# A nanobody against the chemotaxis protein CheW

The starting design was a nanobody that lay against CheW, a chemotaxis protein from a Bacillota bacterium, mainly through its CDR3 loop. Every structure and outcome here was computed, so effects on binding are presumably reasonable guesses, not measurements.

Target: MERLTKNRQVVIFKLGEKEYGIPILSVQEIIRPQSPTKLPNSPGFIRGIISLRGKVIPIIDLAQRFGIMASSATYERRYIVIEVRGNTVGIIVDSVSEVLAVVDDNIKPPVENLGFFDTRYISGILTRDEGLVILIDIEKIFLEDELLALQEAGTETQEP

Starting nanobody: QVQLVESGGGVVQPGRSLRLSCAASGSISNINTMGWYRQAPGKQRELVASIDIRDGTINYADSVKGRFTISRDNSKNTMYLQMNSLKPEDTAVYYCYALRLSYEDDDDPTFTTYWGQGTQVTVSS

Predicted structure:
Amino acid sequence: MERLTKNRQVVIFKLGEKEYGIPILSVQEIIRPQSPTKLPNSPGFIRGIISLRGKVIPIIDLAQRFGIMASSATYERRYIVIEVRGNTVGIIVDSVSEVLAVVDDNIKPPVENLGFFDTRYISGILTRDEGLVILIDIEKIFLEDELLALQEAGTETQEP
Amino acid sequence: QVQLVESGGGVVQPGRSLRLSCAASGSISNINTMGWYRQAPGKQRELVASIDIRDGTINYADSVKGRFTISRDNSKNTMYLQMNSLKPEDTAVYYCYALRLSYEDDDDPTFTTYWGQGTQVTVSS
Repeated sequence: MERLTKNRQVVIFKLGEKEYGIPILSVQEIIRPQSPTKLPNSPGFIRGIISLRGKVIPIIDLAQRFGIMASSATYERRYIVIEVRGNTVGIIVDSVSEVLAVVDDNIKPPVENLGFFDTRYISGILTRDEGLVILIDIEKIFLEDELLALQEAGTETQEP
Repeated sequence: QVQLVESGGGVVQPGRSLRLSCAASGSISNINTMGWYRQAPGKQRELVASIDIRDGTINYADSVKGRFTISRDNSKNTMYLQMNSLKPEDTAVYYCYALRLSYEDDDDPTFTTYWGQGTQVTVSS
């Protein structure tokens, strides 16, 4: 919320009981899950890789990354394929609800103590009739070391 | 599987008008939203206008409200952006876009964004 919002639409998804939003411009597509190929020696939040139309894409357990309990129901689970700092990755979400136009009046700065969640990743809180949506800053959800691991996972990796 | 083709860009003087067109073809069932984004040099792409295909809800960026009008011709699968009272700040590449959302197709993505190639609009003083 520190700067003008340039994306006026967000994709709304669930992790556990809470709703999150990411900029539509970062989303390439949303697909049904495919079984990832597990990588040896990768960070725990990287579930593995998939092939999507010949492109190798790392799959990220976003609930684990944020320290949140994912839903046990899996049939609504989706992968959101996003671009972050030139890297294509898939994030696992419990469901995808809608695409919502963001109205500036309804965006508040993040409050302290959003449970276990580190507020570095939060660009704002969207208030609407159905409740709160936590707006995620895609550019900040990965540290530099984590981005390097994602780039290595998206290329040829060693097998044990 | 959806193709979007923009036309109507050009160079105009401030205060003049342009009308952009976006022709949609291919597998256009289940398109949820159509609209326009723009990208000025050195800036991020920003929403200009959108229309929800299902209920007709229209959104405009604050910077274009009252000057730009989005519309559709369903018989030609064509969307328009009428741009009046153009300002130098409107100079950008304008992109048509479409959102496809479908939970019904097992073989297709649940959500896909399609983009046109872009058309340049230049407003020179």

Numbering runs sequentially along each chain, without an antibody scheme, and residues are the nanobody's unless assigned to the target.

In CDR3, Thr110 and Phe111 paired backbones with target Ile30, on a strand, while Asp106 formed a salt bridge with target Arg32. Framework residues Tyr37, Arg45 and Trp115 rested against target Leu25. Each design was compared with the best so far, the incumbent.

## Design 1

We begin with p.Tyr97Glu, p.Leu101Lys and p.Thr112Arg, all in CDR3. Tyr97 had hydrogen-bonded to target Gln9; the others had no steady partner. The design came out behind in the prediction. It found no reliable placement, so no single new charge could be blamed.

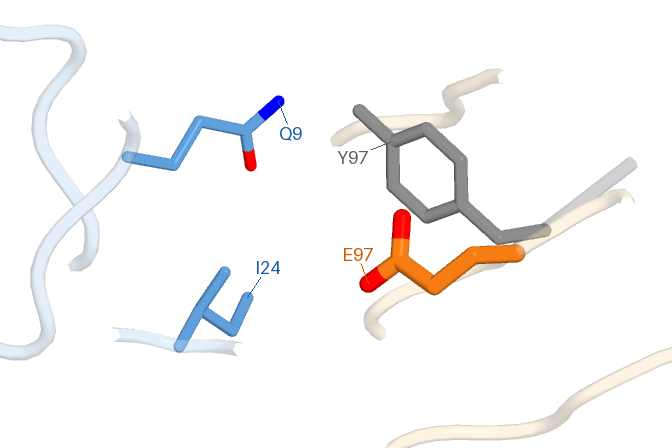
Mutation p.Tyr97Glu near target Gln9 and Ile24, with the old side chain gray, the new orange and the target blue. Only one of the repeated predictions is pictured each time, with dashes for its possible hydrogen bonds; some don't hold up in repeat predictions, and the text doesn't count them.

## Design 2

Here p.Tyr97Glu and p.Thr112Arg were joined by p.Pro109Phe, replacing a CDR3 proline that grazed target Glu29, Ile30 and Ile31. This was a predicted loss, again with an uncertain binding position.

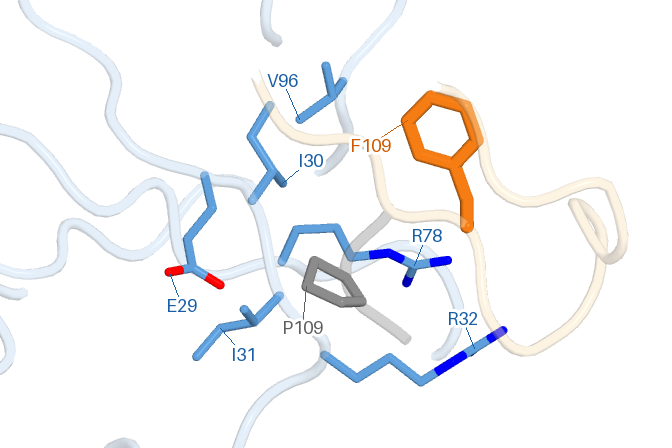
Mutation p.Pro109Phe, overlaid on the earlier pose, near target Ile30, Arg78 and Val96.

## Design 3

Next came p.Pro109Phe and p.Thr112Arg alone, at two positions with little target contact. The pair was computed to be unfavorable. No dependable pose emerged even with Tyr97 intact, and the contacts did not reveal why.

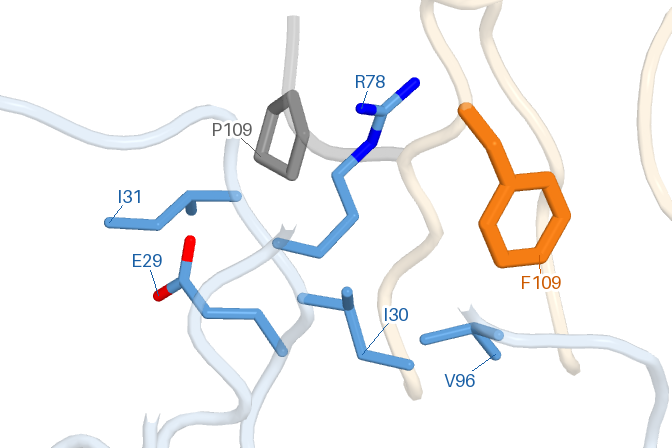
Mutation p.Pro109Phe, superimposed on the earlier pose, beside target Glu29, Ile30 and Ile31.

## Design 4

This design combined p.Pro109Tyr, p.Thr110Val and p.Phe111Tyr. Beside the lightly engaged proline, Thr110 had hydrogen-bonded to target Arg78, and Phe111 had nestled among target Val11, Ile24, Val27, Ile30 and Val99.

The set was expected to reduce affinity, and its placement was unresolved. Putting a hydroxyl into that oily patch may have been costly.

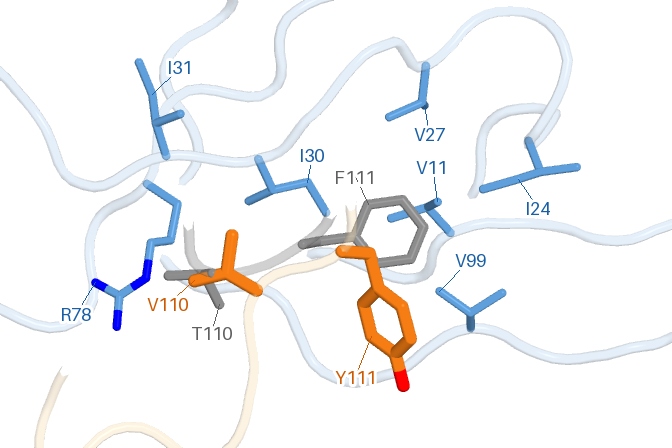
Mutations p.Phe111Tyr and p.Thr110Val among target Val11, Ile24, Ile30 and Arg78.

## Design 5

With p.Asp108Ser and p.Phe111Met, a CDR3 aspartate lacking steady contacts changed alongside the buried ring. The result was a large predicted gain, and it became the incumbent.

The pose shifted. Ser108 hydrogen-bonded to the backbone of target Glu76 and Val96, while Met111 kept the pairing with target Ile30. Tyr103 let go, and Asp106 gained a salt bridge to target Arg78. Flexible methionine and the removal of an acid may together have let the loop resettle.

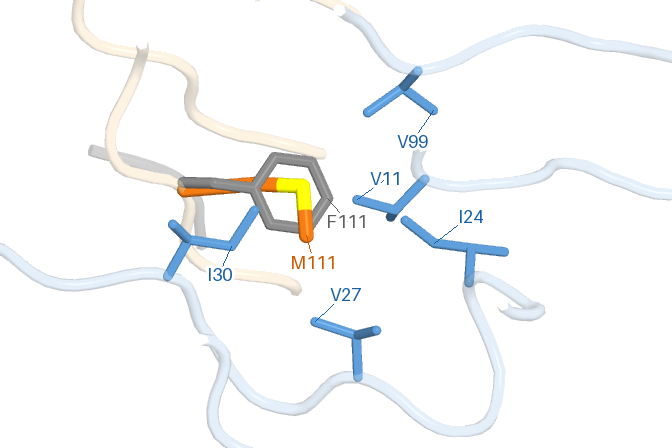
Mutation p.Phe111Met among target Val11, Ile24, Val27, Ile30 and Val99.

## Design 6

Now p.Pro109Phe and p.Thr112Arg returned, with p.Thr113Val. Pro109 had touched target Val96 and Arg78, Thr112 had brushed target Gln28 and Glu29, and Thr113 had hydrogen-bonded to the backbone of target Val27 and Gln28. The design came out ahead in the prediction and took over as incumbent.

Phe109 spread across target Ile30 and the strand from Val96 to Val99. Arg112 lay against target Glu29, though near target Arg53, and Val113 kept the backbone pairing with target Gln28. Two of these mutations had lost in Design 3, so the shifted pose, or the added valine, probably changed what would fit.

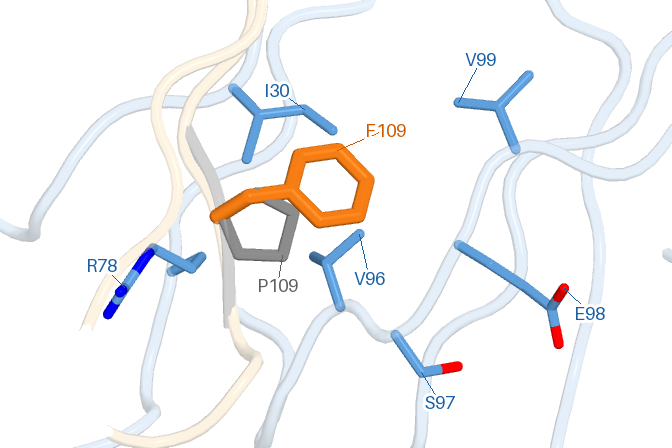
Mutation p.Pro109Phe beside target Ile30, Arg78 and Val96 through Val99.

## Design 7

The mutations were p.Leu99Pro, p.Thr110Leu and p.Arg112Lys. In CDR3, Leu99 had leaned on target Ile24, Thr110 on target Ile30 and Ile31, and Arg112 on target Glu29. Together they were predicted to be severely damaging.

Pro99 and Lys112 kept their partners, but Leu110 left target Ile30 for Arg32 and Arg78, and Tyr37 lost its bond to target Gln9. Proline's constrained backbone or leucine's bulk may have disturbed the loop.

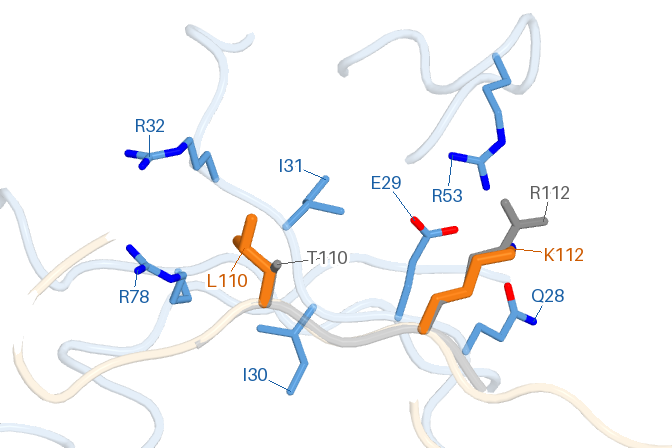
Mutations p.Thr110Leu and p.Arg112Lys near target Glu29, Ile31, Arg32 and Arg53.

## Design 8

Consider p.Leu99Trp, p.Arg112Gly and p.Val113Thr, at positions touching target Ile24, Glu29 and Gln28, respectively. This design fell far behind in the prediction.

Trp99 reached more of the target, but Gly112 barely met it, and Thr113 lacked valine's backbone pairing. Glycine's flexibility plausibly loosened this strand-like stretch.

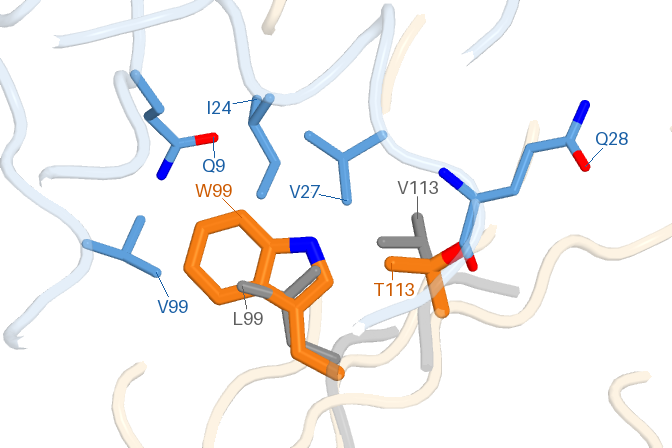
Mutations p.Val113Thr and p.Leu99Trp near target Gln9, Ile24, Gln28 and Val99.

## Design 9

Here p.Tyr97Glu and p.Leu101Lys reappeared with p.Ser108Arg. Tyr97 had bonded to target Gln9, Leu101 had no steady partner, and Ser108 had bonded to the backbone of target Glu76 and Val96. The combination was expected to enhance affinity and became the incumbent.

Arg108 hydrogen-bonded to target Tyr75 and lay against Glu76 in the same loop, despite nearby target Arg78. Glu104 gained a salt bridge to that arginine. Since Glu97 and Lys101 hardly touched the target, Arg108 seemed the likeliest contributor, though it was never tested alone.

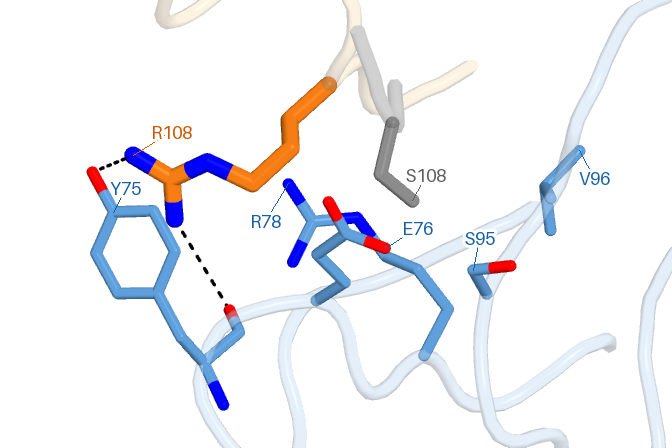
Mutation p.Ser108Arg beside target Tyr75, Glu76 and Arg78.

## Design 10

This design carried p.Asn59Arg, p.Leu99Thr and p.Arg108Gln. Asn59, in CDR2, had touched target Ala101; Leu99, target Ile24 and Val99; and Arg108, target Tyr75 and Glu76. The changes were computed to be unfavorable.

The pose moved, Arg59 made only glancing contact, and Thr99 disengaged. Gln108 traded the bonds to target Tyr75 for one to target Val96. Weakened framework contacts with target Gln9 and Leu25 may have added to the cost.

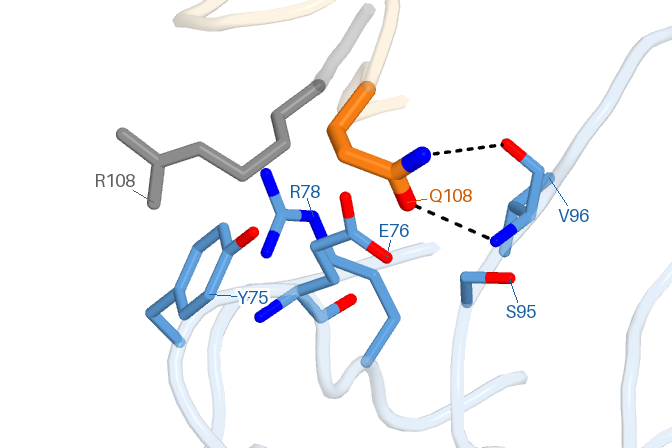
Mutation p.Arg108Gln near target Tyr75, Glu76 and Val96.

## Design 11

Next were p.Lys101Leu, p.Glu104Tyr and p.Asp105His, all in CDR3. Glu104 had formed salt bridges with target Arg32 and Arg78; the other two only skimmed the surface. A large predicted loss followed.

Tyr104 still touched target Arg32, but a neutral ring cannot form salt bridges, which was the likeliest explanation. Leu101 and His105 found no steady partners.

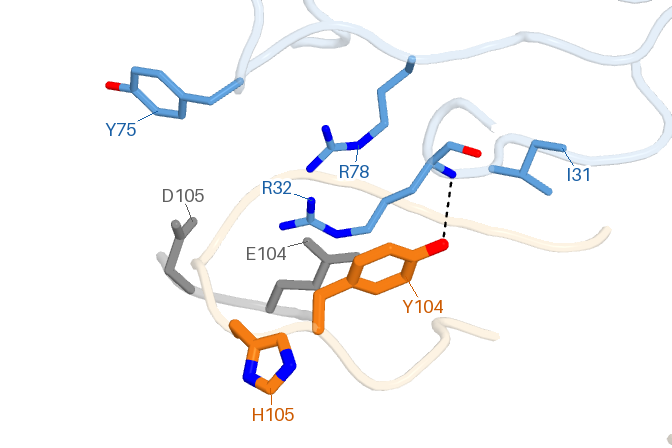
Mutations p.Glu104Tyr and p.Asp105His near target Arg32, Tyr75 and Arg78.

## Design 12

We turn to p.Ser50Asn, p.Phe109Trp and p.Thr110Ala. Ser50, in CDR2, had grazed target Gln9 and Ala101, Phe109 had covered target Val96 and Glu98, and Thr110 had met target Ile31. The set was expected to reduce affinity sharply.

Asn50 gained nothing, Ala110 lost its packing, and Trp109 stayed on the strand but gave up the backbone bond to target Arg78. Tyr60's bond to target Asn7 also vanished, suggesting a widely disturbed fit.

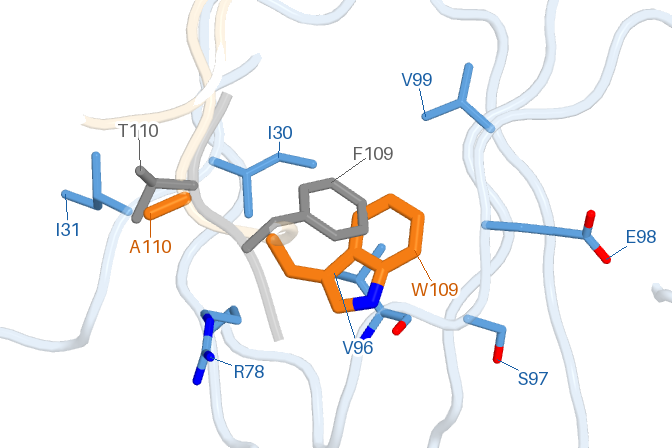
Mutations p.Phe109Trp and p.Thr110Ala near target Ile31, Arg78 and Val96.

## Design 13

The pair p.Ser50Ile and p.Arg112Asp replaced the lightly engaged serine and the arginine resting on target Glu29. It was computed to be strongly unfavorable.

Asp112 put a negative charge beside that glutamate, probably causing repulsion. Ile50 pressed against target Gln9, while Asn59 and Tyr60 lost contacts, perhaps through crowding.

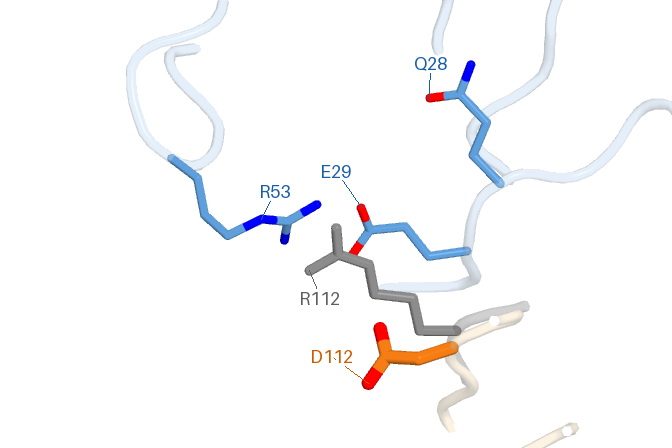
Mutation p.Arg112Asp near target Gln28, Glu29 and Arg53.

## Design 14

With p.Leu99Phe and p.Asp105Glu, the leucine on target Ile24 and Val99 changed together with an aspartate brushing target Tyr75. The design came out behind in the prediction.

Phe99 added contact with target Gln9, Glu105 had no steady partner, and Glu104 and Val113 lost some packing. The ring may have suited the space less well than leucine.

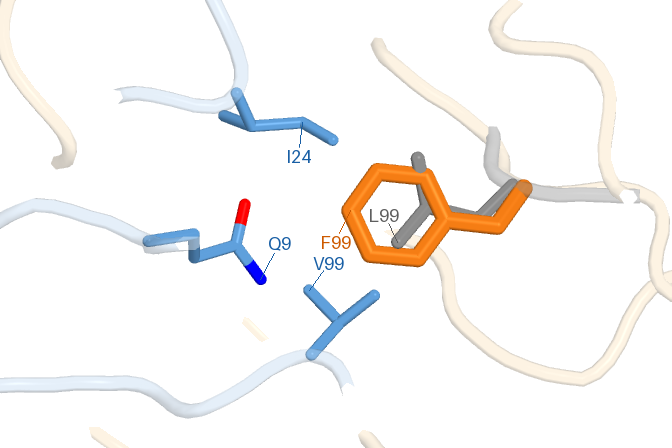
Mutation p.Leu99Phe beside target Gln9, Ile24 and Val99.

## Design 15

Here the mutations were p.Ser50Gly, p.Asp107Asn and p.Phe109Pro. Ser50 and CDR3's Asp107 had made marginal contacts, whereas Phe109 had lain on target Val96 and Glu98. The trio was predicted to be highly damaging. No trustworthy pose remained, possibly because the ring's packing was gone.

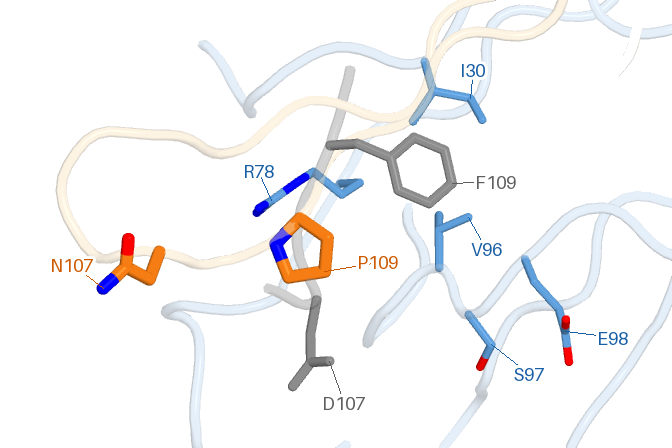
Mutations p.Phe109Pro and p.Asp107Asn near target Arg78, Val96 and Glu98.

## Design 16

This design introduced p.Thr33Ser, in CDR1, with p.Glu97Met and p.Asp105Lys. Thr33 and Glu97 had skimmed target Gln9, and Asp105 target Tyr75. The changes were predicted to be tolerated, with essentially no difference, and the incumbent stayed.

The new residues touched little or nothing. Although Tyr60 lost its bond to target Asn7, these positions appeared permissive.

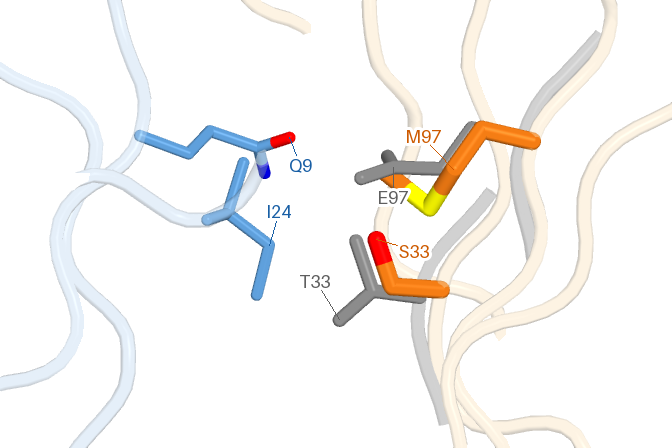
Mutations p.Glu97Met and p.Thr33Ser near target Gln9 and Ile24.

## Design 17

The mutations p.Asp105Leu, p.Phe109Tyr and p.Thr110Arg altered the peripheral aspartate, the ring on target Val96 and the threonine on target Ile31. They brought a steep predicted loss, with no convincing placement. Arg110 may have been too long, or repelled by the target's nearby arginines.

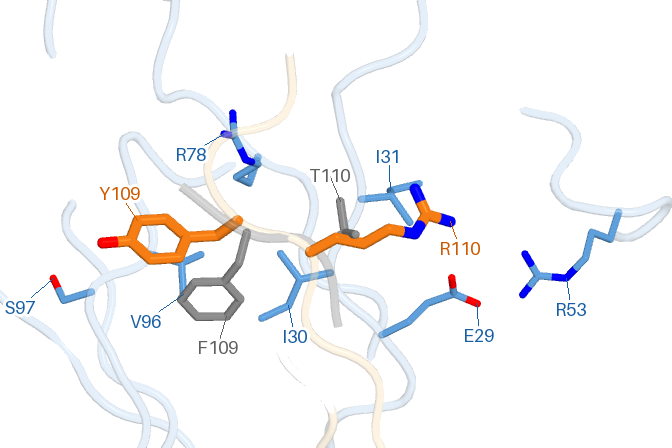
Mutations p.Phe109Tyr and p.Thr110Arg near target Ile31, Arg53, Arg78 and Val96.

## The resulting nanobody

Design 9 was the overall best, far ahead of the start in the prediction and with a confidently modelled interface. It carried p.Tyr97Glu, p.Leu101Lys, p.Asp108Arg, p.Pro109Phe, p.Phe111Met, p.Thr112Arg and p.Thr113Val.

Final sequence: QVQLVESGGGVVQPGRSLRLSCAASGSISNINTMGWYRQAPGKQRELVASIDIRDGTINYADSVKGRFTISRDNSKNTMYLQMNSLKPEDTAVYYCEALRKSYEDDDRFTMRVYWGQGTQVTVSS

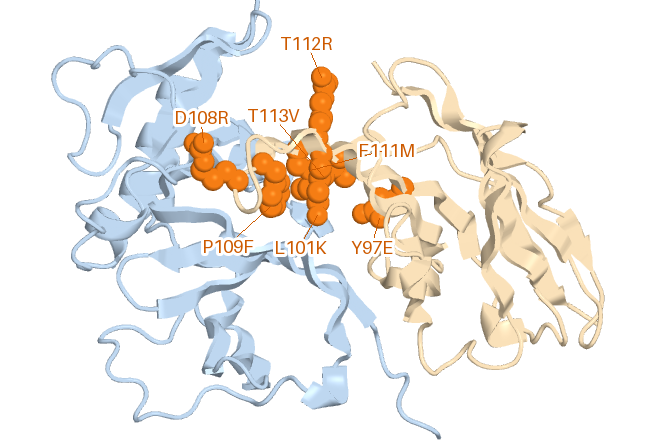
The final complex, with the target pale blue, the nanobody pale orange and side chains differing from the start as orange spheres.

## What this target wants

The predictions favored a CDR3 that paired with the target's strand at Gln28 and Ile30, using nonpolar Val113 and Met111. Phe109 covered target Val96 and Glu98, Leu99 met target Ile24 and Val99, and compact Thr110 rested on target Ile31. The framework supported them at target Gln9 and Leu25.

Around this core, the predictions preferred complementary charges: Glu104 for target Arg32 and Arg78, Arg108 by target Tyr75 and Glu76, and Arg112 by target Glu29. Positions 33, 97 and 105 looked more forgiving.

They argued against neutralizing position 104, putting an acid or glycine at 112, and replacing Ser50, Leu99, Phe109 or Thr110 with the alternatives tried. Because mutations always came in groups, and some changed fortune in a new background, these were computed preferences for this particular pose.